Our target was 3-oxoacyl-ACP synthase from Bacillus, in a sequence that may represent a single domain. Its site combined a leucine-rich stretch of helix with neighboring strands and loops, where hydrophobic side chains lay among aspartates.

The target sequence was: MNNTNMPKGRGMVKWTPFAAMTEQFDGIREIIKEKNKVARPILTSEEIELIENMLLCSLLSEEEVLITYYEDGYLLTNYMTVTDIDPLNCSILCTDAFYNRITLKFMDVVDAK

The starting binder was an antibody Fv: VH: QVQLQESGPGLVKPSETLSLTCTVSGFSVSDYDWHWVRQAPGKGLEWLGVIYSDGSTHYNTPFTSRLTISVDTSKNQFSLKLSSVTAADTAVYYCAREEMGLLDHWGQGTLVTVSS VL: EIVLTQSPDFQSVTPKEKVTITCRASQSVSVFLHWYQQKPDQSPKLLIKHAKLLLSGIPSRFSGSGSGTDFTLTINSLEAEDAATYYCQQSLELPLTFGQGTKLEIK

Predicted complex (target, then binder):
Amino acid sequence: MNNTNMPKGRGMVKWTPFAAMTEQFDGIREIIKEKNKVARPILTSEEIELIENMLLCSLLSEEEVLITYYEDGYLLTNYMTVTDIDPLNCSILCTDAFYNRITLKFMDVVDAK
Amino acid sequence: QVQLQESGPGLVKPSETLSLTCTVSGFSVSDYDWHWVRQAPGKGLEWLGVIYSDGSTHYNTPFTSRLTISVDTSKNQFSLKLSSVTAADTAVYYCAREEMGLLDHWGQGTLVTVSS
Amino acid sequence: EIVLTQSPDFQSVTPKEKVTITCRASQSVSVFLHWYQQKPDQSPKLLIKHAKLLLSGIPSRFSGSGSGTDFTLTINSLEAEDAATYYCQQSLELPLTFGQGTKLEIK
């Protein structure tokens, strides 16, 4: 667009935060092991659409969803409620049962049910 | 308590540069994204631009050649400069904090009049 | 750029009555539409996020609904302090855009 508005934000030039993530891998694990790092799962476009729908449903209903996300080589699973979705920065804000707040990138969420 | 306060000259001559500062208290200016919005007298709200926590900016299309938004972390402030002003730039100018795509904290606004 | 069109531009309303304000987007914004209240000589205040979620401290007489292109703000029993201008705003894409505003007055 123009160089004075060269944004580092998401969704401005070519990002579509709800678009398919082609390099995600189907390898979701329920067990978190301290020394057993795994590769980032690869998701199909259908899997990504289901995740997006579940996250939106949690946001609007204010109900918990079981989220599995990728963090630094590990898959983590927790029941959380989605409290905000930021389509410009491709992120969601969640709270757990202890009211801890966690911000996740869309690309790091690998399952939601 | 968290506050945003706009400051700057209330009167600016045509063709000169409008310059405003937003002083932030209660948060570090480095931790959030910051917006400028204006409102001409009797008119609606117009988004001007944003500066992200990483220092990058995005300006509304009509302002890309005239608008600069910057941050001074040592004073916990961010600022707006709008060059080559005309009477059409007369407005109340608001600074605002963004969290999760929402403008959840606003300054009280400062009227800037462009007149000879 | 996403254009937001509000209706009506102005409404004079009797206290305790129900008020409905609409916002129509030129293209779908999903649920990323928010409502602000601006009282005379004050800055805007965020009332409702994500089409229907009330911010903390906002009276329950306010409600929001809609998704996609058509959104509604409802005040179920108008109070005198609700006299203000109301704006919708989308956050799906930049530039952020606001509706033109709906001014409510008390009869």
């Amino acid at each position: 667009m123009n160089n004075t508005n060269m944004p580092k934000g998401r969704g401005m030039v070519k990002w579509t935060p709800f678009a398919a993530m082609t390099e995600q891998f189907d390898g979701i694990r329920e067990i978190i092991k301290e020394k057993n790092k795994v590769a980032r799962p690869i998701l199909t476009s259908e899997e990504i659409e289901l995740i997006e729908n579940m996250l939106l449903c949690s946001l609007l209903s204010e109900e918990e969803v079981l989220i599995t996300y990728y963090e630094d080589g590990y898959l983590l699973t927790n029941y959380m409620t989605v409290t905000d979705i930021d389509p410009l920065n491709c992120s969601i804000l969640c709270t757990d049962a202890f009211y801890n707040r966690i911000t996740l990138k869309f690309m790091d969420v690998v399952d939601a049910k | 308590q968290v506050q945003l306060q706009e400051s700057g000259p209330g009167l600016v001559k045509p063709s000169e540069t409008l310059s405003l500062t937003c002083t932030v208290s209660g948060f570090s200016v480095s931790d959030y994204d910051w917006h400028w919005v204006r409102q001409a007298p009797g008119k609606g709200l117009e988004w001007l631009g944003v500066i992200y926590s990483d220092g990058s900016t995005h300006y509304n299309t009509p302002f890309t050649s005239r608008l600069t938004i910057s941050v001074d972390t040592s004073k916990n402030q961010f600022s707006l400069k709008l060059s080559s002003v005309t009477a059409a730039d007369t407005a109340v100018y608001y600074c605002a904090r963004e969290e999760m795509g929402l403008l959840d904290h606003w300054g009280q606004g400062t009227l800037v009049t462009v007149s000879s | 750029e996403i254009v937001l069109t509000q209706s009506p531009d102005f409404q004079s309303v009797t206290p305790k009555e129900k008020v409905t304000i609409t916002c129509r987007a030129s293209q779908s914004v999903s649920v990323f539409l928010h409502w602000y209240q601006q009282k005379p000589d004050q800055s805007p205040k965020l009332l409702i996020k994500h089409a229907k979620l009330l911010l903390s401290g906002i009276p329950s007489r306010f409600s929001g609904s809609g998704s996609g292109t058509d959104f509604t703000l409802t005040i179920n029993s108008l109070e005198a302090e609700d006299a203000a201008t109301y704006y919708c705003q989308q956050s799906l894409e930049l530039p952020l855009t606001f509706g033109q505003g709906t001014k409510l007055e008390i009869k």

Every structure and binding effect described here was computed, and none was measured. Numbering runs sequentially along each chain. Binder residues are marked heavy or light, and all others belong to the target.

The first candidate combined heavy H58D, heavy E99D and light K52R. Heavy His58 had no stable contact, heavy Glu99 formed a salt bridge with target Arg101, and light Lys52 rested against target Leu60 and hydrogen-bonded to its backbone. Predicted binding was reduced, so the starting design remained the reference, our best so far. The new arginine kept both interactions, but the salt bridge vanished and the pose shifted, perhaps because aspartate was too short to reach.

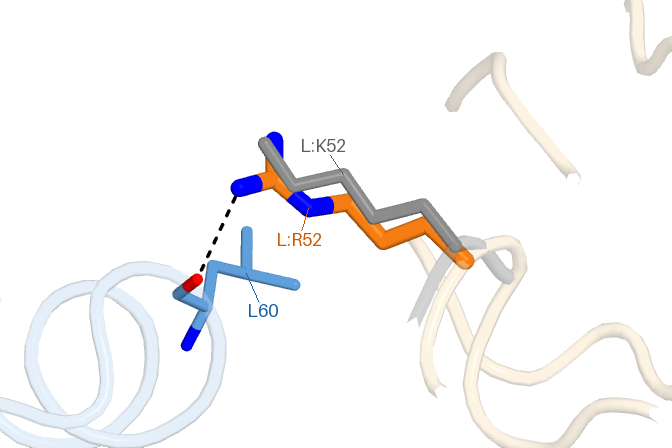
Light K52R is shown beside target Leu60, with the old side chain gray, the new one orange and the target blue. The close-ups each come from a single predicted structure, whose polar contacts are dashed; the description keeps to bonds found in a majority of the models.

Next came heavy S56T, light L53K and light S91N. Heavy Ser56 had no steady partner, light Leu53 in CDR-L2 lay against Leu59 and Glu62, and light Ser91 grazed Pro87 and Leu88. The calculation favored this candidate, which became the reference. The lysine hydrogen-bonded to the backbones of Leu59 and Thr83, and the asparagine settled against Pro87. These gains may have outweighed losing the Arg101 salt bridge and light Leu92's packing against Pro87.

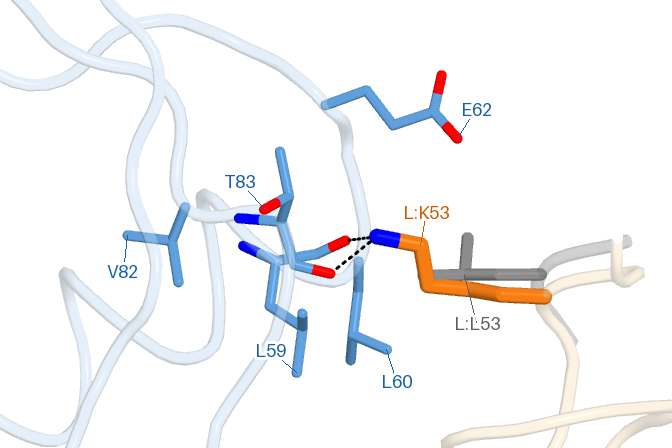
Light L53K is shown with target Leu59, Glu62 and Thr83.

Heavy T56S and light K53L then reversed two of those swaps, including the backbone-bonding lysine, while heavy E98D shortened a glutamate that bonded to Asn89 but sat near the negative Asp86. Predicted binding was essentially unchanged, and the reference stayed. Leucine returned to Leu59 and Glu62, and the aspartate still faced a like charge. The lysine thus seemed dispensable in this combination.

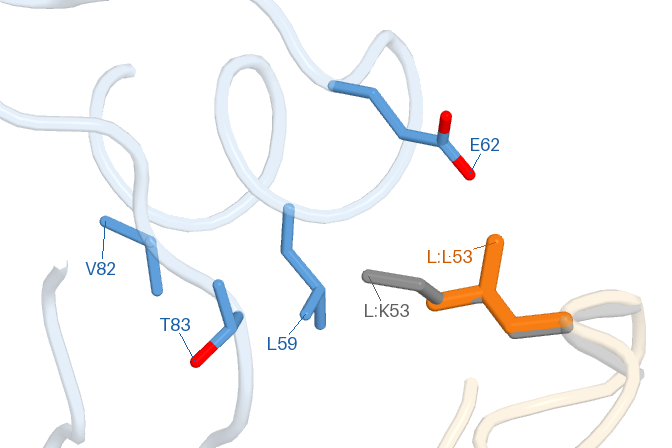
Light K53L appears with target Leu59, Glu62, Val82 and Thr83.

Heavy E98A removed that same CDR-H3 acid near Asp86, alongside heavy W34H, at a position without steady contact, and light K52Q, where lysine leaned on Leu60. These swaps were expected to enhance affinity, and all three entered the new reference. Glutamine bonded to the Leu60 backbone, heavy Tyr52 met Asn89, and the Arg101 salt bridge returned. Relief of charge repulsion plausibly contributed, although heavy Asp33 now approached Asp86 and no swap was tested alone.

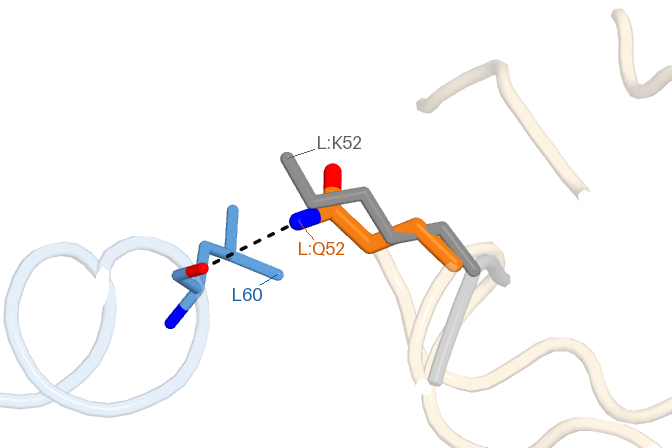
Light K52Q appears beside target Leu60.

The next swaps were light F32M, K53P and L94I. The phenylalanine had covered Ile85 and Pro87, the lysine had bonded to the Leu59 backbone, and the leucine had touched Leu88. By the model, this candidate was less likely to bind. Methionine and isoleucine kept their predecessors' partners, with methionine also reaching Pro7, but proline could not donate the hydrogen bond. That loss, with thinner packing by heavy Met100, may have been the cost.

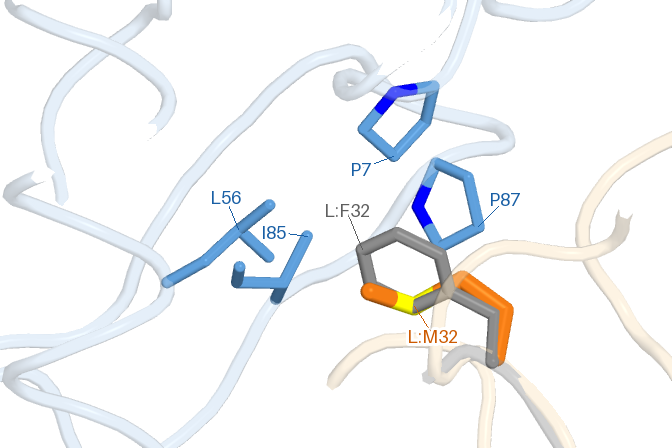
Light F32M is shown with target Pro7, Ile85 and Pro87, the old binder overlaid on the new pose.

Heavy G101F, light F32W and light K49V altered a glycine whose backbone bonded to Asp86, the ring over Ile85 and Pro87, and a framework lysine salt-bridged to Asp84. The calculation strongly disfavored them. No reliable pose emerged, so crowding and the loss of a charge pair were only conjectures.

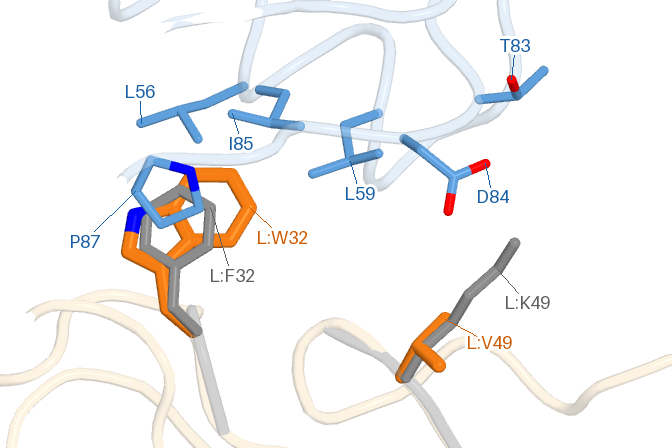
Light F32W and K49V are overlaid on the earlier design's pose, near target Asp84, Ile85 and Pro87.

Heavy G101L replaced the same Asp86-bonding glycine, joined by heavy L102I and light L92F, whose leucines only brushed Asp84 and the Pro87–Leu88 loop, respectively. Predicted binding fell sharply. Heavy Leu101 pressed against Asp86 and Leu88 without the backbone bond, and heavy Asp33 and Tyr52 lost hold of Asn89. Added bulk may have displaced the heavy-chain loops.

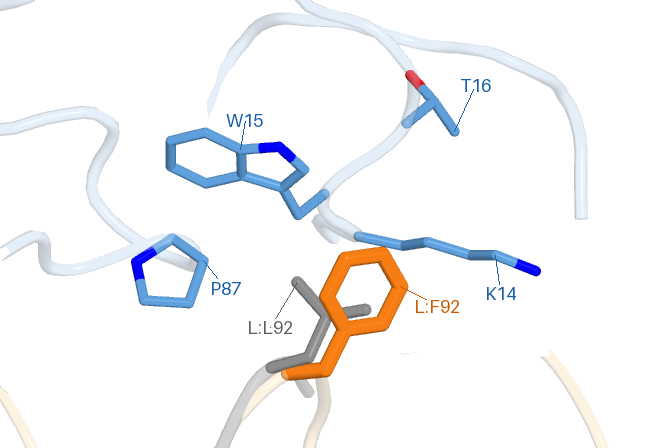
Light L92F is shown with target Trp15 and Pro87, the old binder overlaid on the new pose.

That glycine and the two peripheral leucines were then changed by heavy G101Y, heavy L102S and light L92T. This set was expected to reduce affinity greatly. Tyrosine bonded to Asn89 and light His50 to Asp84, yet these additions apparently could not replace the backbone bond to Asp86 and the earlier Asn89 contacts.

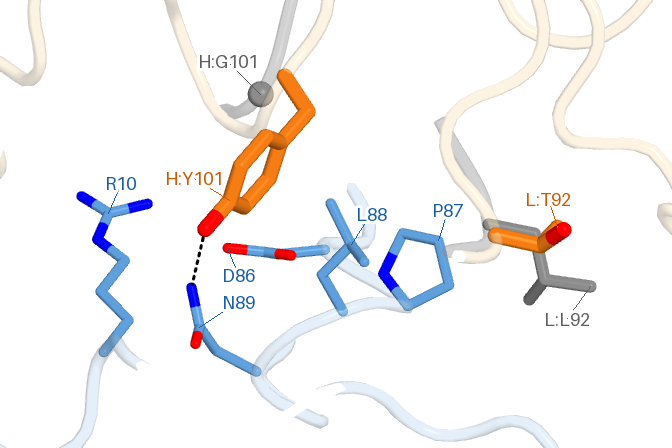
Heavy G101Y and light L92T appear with target Asp86 through Asn89, the old binder overlaid on the new pose.

Heavy G101S put a much smaller side chain at the Asp86 contact, together with heavy L102F beside Asp84 and light N91Q, where asparagine lay against Pro87. The candidate was far less likely to bind, by the model. Serine bonded to Asp86 and Asn89, phenylalanine met Asp84, and glutamine kept Pro87. Although heavy Tyr52 left Asn89, the contacts hardly explained so large a drop. Perhaps the loop needed a backbone shape that glycine adopts most easily.

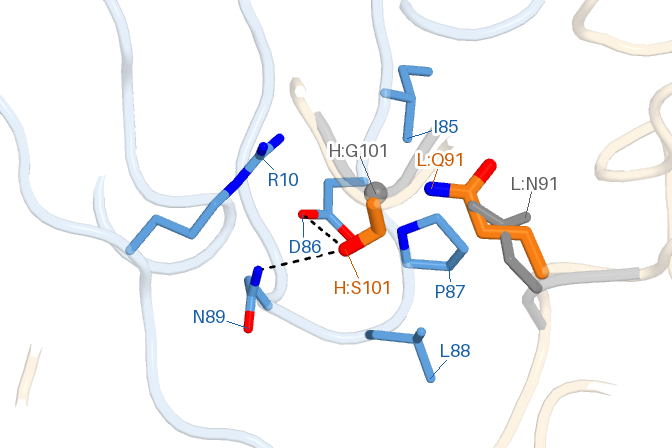
Light N91Q and heavy G101S appear with target Asp86, Pro87 and Asn89, the old binder overlaid on the new pose.

Another candidate carried heavy Y52T, heavy M100Y and light H50F. The tyrosine had touched Asn89, and the methionine had spread across Asp84 to Asp86 and Ser91 to Leu93. The histidine had contacted Leu59 and Asp84 and bonded to the Ile85 backbone. Predicted binding was greatly reduced. The pose moved, both heavy positions disengaged, and light Phe50 lay against Leu60 instead. Possibly a rigid ring could not follow the strands as methionine had, and phenylalanine could not supply histidine's hydrogen bond.

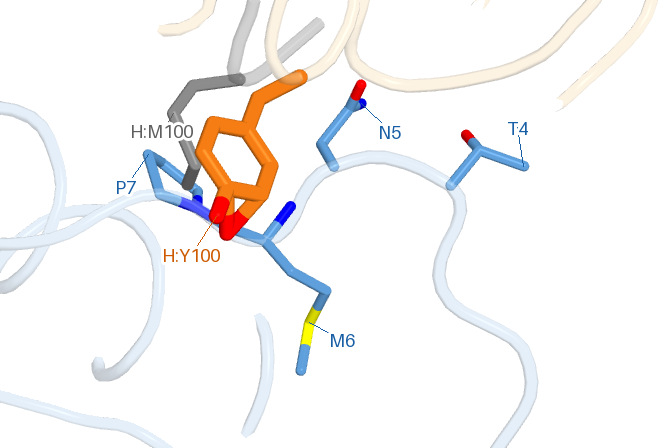
Heavy M100Y is shown with target Thr4 through Pro7, the old binder overlaid on the new pose.

Heavy A98E, light Q52K and light K53L restored starting residues in place of a noncontacting alanine and the backbone partners of Leu60 and Leu59. The calculation disfavored this. Both hydrogen bonds gave way to simple packing and glutamate again faced Asp86, either of which could have hurt.

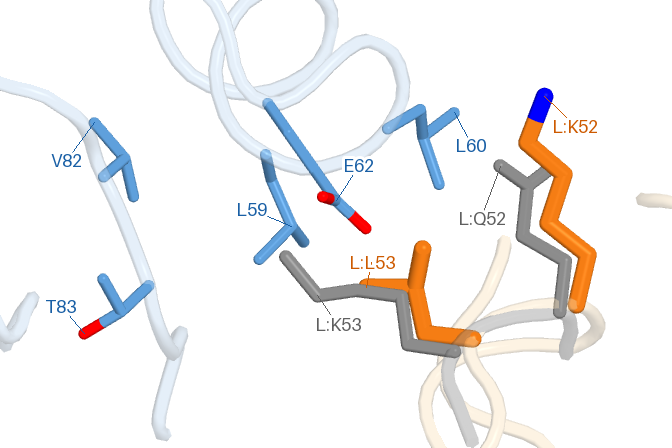
Light K53L and Q52K appear with target Leu59, Leu60 and Glu62.

Light F32N, Q52F and N91L changed two residues resting on Pro87 and the glutamine bonded to Leu60. They were expected to reduce affinity severely. The model found no trustworthy pose to explain why, though exchanging polar and hydrophobic side chains may have mismatched both patches.

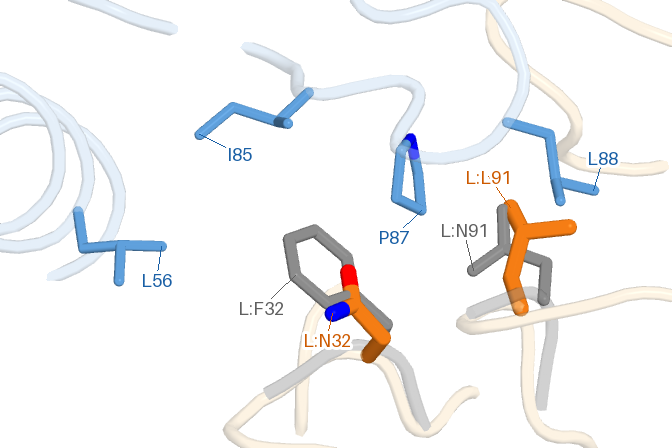
Light F32N and N91L are overlaid on the earlier design's pose, near target Ile85, Pro87 and Leu88.

Then came heavy D33E, heavy G101E and light L94R, at positions that had contacted Asn89, Asp86 and Leu88, respectively. This candidate was strongly disfavored by the calculation. Arginine still touched Leu88, but both glutamates sat near Asp86, and hydrogen bonds to the Ile85 and Leu59 backbones disappeared. Repulsion probably compounded the loss of glycine.

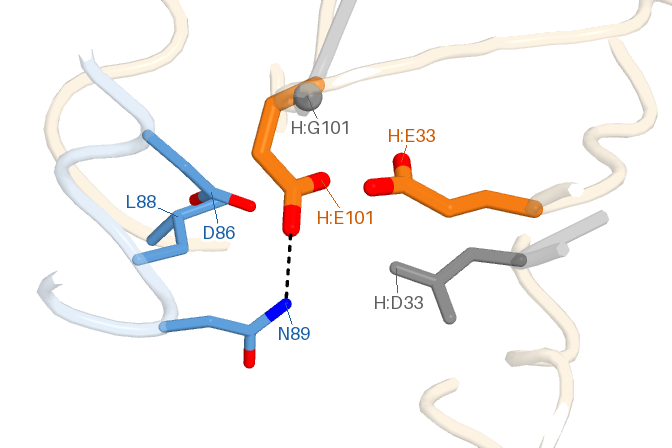
Heavy G101E and D33E appear with target Asp86, Leu88 and Asn89.

Light K53L, N91A and L92F replaced the lysine bonded to Leu59, the asparagine against Pro87, and a leucine skimming that same loop. Predicted binding was reduced. Light Leu53 lay against Leu59 and Glu62, alanine scarcely reached Pro87, and light His50 traded its Ile85 backbone bond for one to Asp84. A looser fit around Ile85 and Pro87 was a plausible cause.

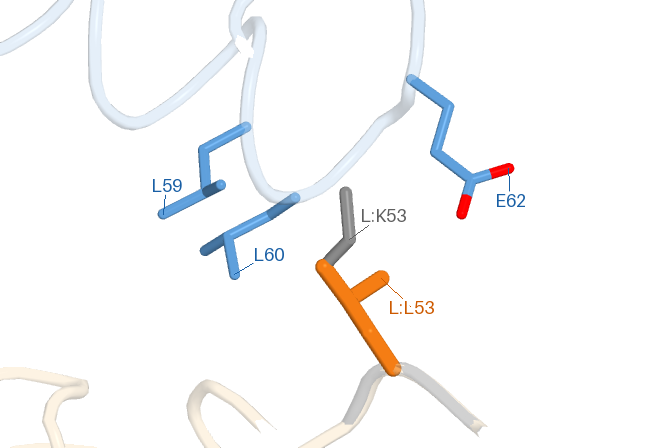
Light K53L is shown with target Leu59, Leu60 and Glu62, the old binder overlaid on the new pose.

Light F32Y, H50V and N91Y changed the two residues against Pro87 and the histidine bonded to Ile85. By the model, binding became less likely. Both tyrosines maintained packing, and heavy Asp54 gained a salt bridge to Arg10, but valine touched only Leu59. Losing the histidine's hydrogen bond may have outweighed the gains.

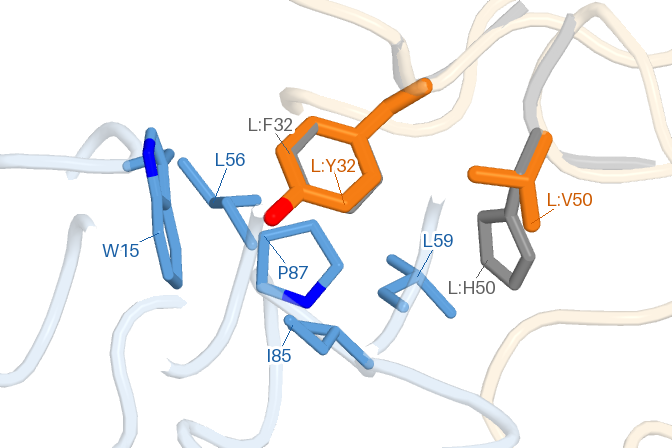
Light F32Y and H50V appear with target Leu59, Ile85 and Pro87, the old binder overlaid on the new pose.

Light F32M and K53P returned, replacing the ring over Ile85 and Pro87 and the lysine bonded to Leu59, now with light L96Q at the fringe of Leu88. Predicted binding dropped steeply. Glutamine packed against Leu88, but the backbone bonds to Leu59 and Leu60 were both gone, as was light Val31's contact with Leu60. The light chain seemed to have loosened its hold on the helix.

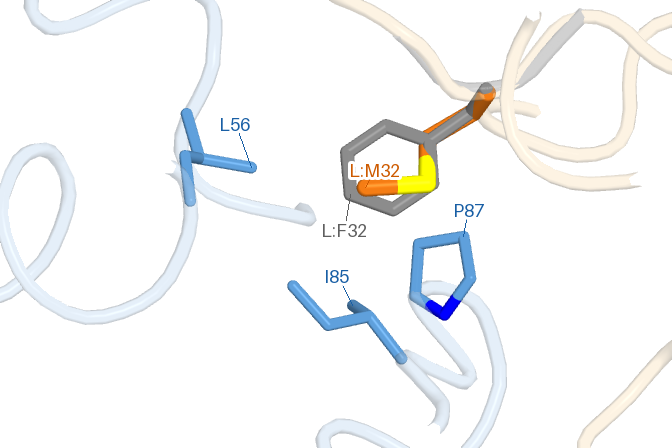
Light F32M is shown with target Leu56, Ile85 and Pro87, the old binder overlaid on the new pose.

Heavy D33S, light N91Y and light L96N replaced residues that had bonded to Asn89, rested on Pro87 and grazed Leu88, respectively. The calculation strongly disfavored the combination. Tyrosine lay against Leu88 instead of Pro87, the other two made no lasting contact, and heavy Gly101 lost its bond to Asp86. Removing an acid near Asp86 apparently could not make up for these losses.

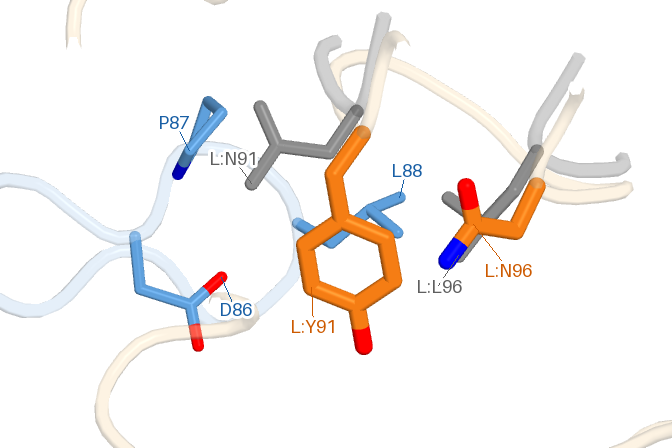
Light N91Y and L96N appear with target Asp86, Pro87 and Leu88.

The best design overall was therefore the fourth candidate, carrying heavy W34H, S56T and E98A with light K52Q, L53K and S91N. Its predicted binding was greatly improved over the start, and its interface was modelled with confidence.

Its sequence was: VH: QVQLQESGPGLVKPSETLSLTCTVSGFSVSDYDHHWVRQAPGKGLEWLGVIYSDGTTHYNTPFTSRLTISVDTSKNQFSLKLSSVTAADTAVYYCARAEMGLLDHWGQGTLVTVSS VL: EIVLTQSPDFQSVTPKEKVTITCRASQSVSVFLHWYQQKPDQSPKLLIKHAQKLLSGIPSRFSGSGSGTDFTLTINSLEAEDAATYYCQQNLELPLTFGQGTKLEIK

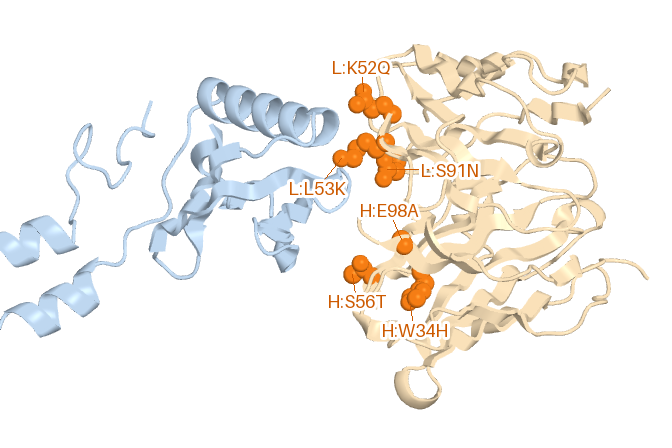
The whole final complex is shown with the target pale blue, the binder pale orange and the side chains that differ from the start as orange spheres.

So what did this target want? Because swaps came in groups, the answer for any one position remained an inference. At the center, the predictions favored flexible heavy Met100 across the strands and heavy Gly101 with its backbone bonded to Asp86, flanked by salt bridges from heavy Glu99 to Arg101 and light Lys49 to Asp84. Around Ile85 through Leu88, they favored hydrophobic light Phe32 and Leu94, compact polar light Asn91 and hydrogen-bonding light His50, with heavy Asp33 and Tyr52 meeting Asn89. Along the helix they leaned toward hydrogen-bond donors at light 52 and 53, though leucine at light 53 was tolerated once.

Candidates fared worse in the predictions when they restored the acid at heavy 98, put proline at light 53 or a ring at heavy 100, or made light 50 nonpolar. Most consistently, every candidate that replaced heavy Gly101 was strongly disfavored, whether the new side chain was small, bulky or charged.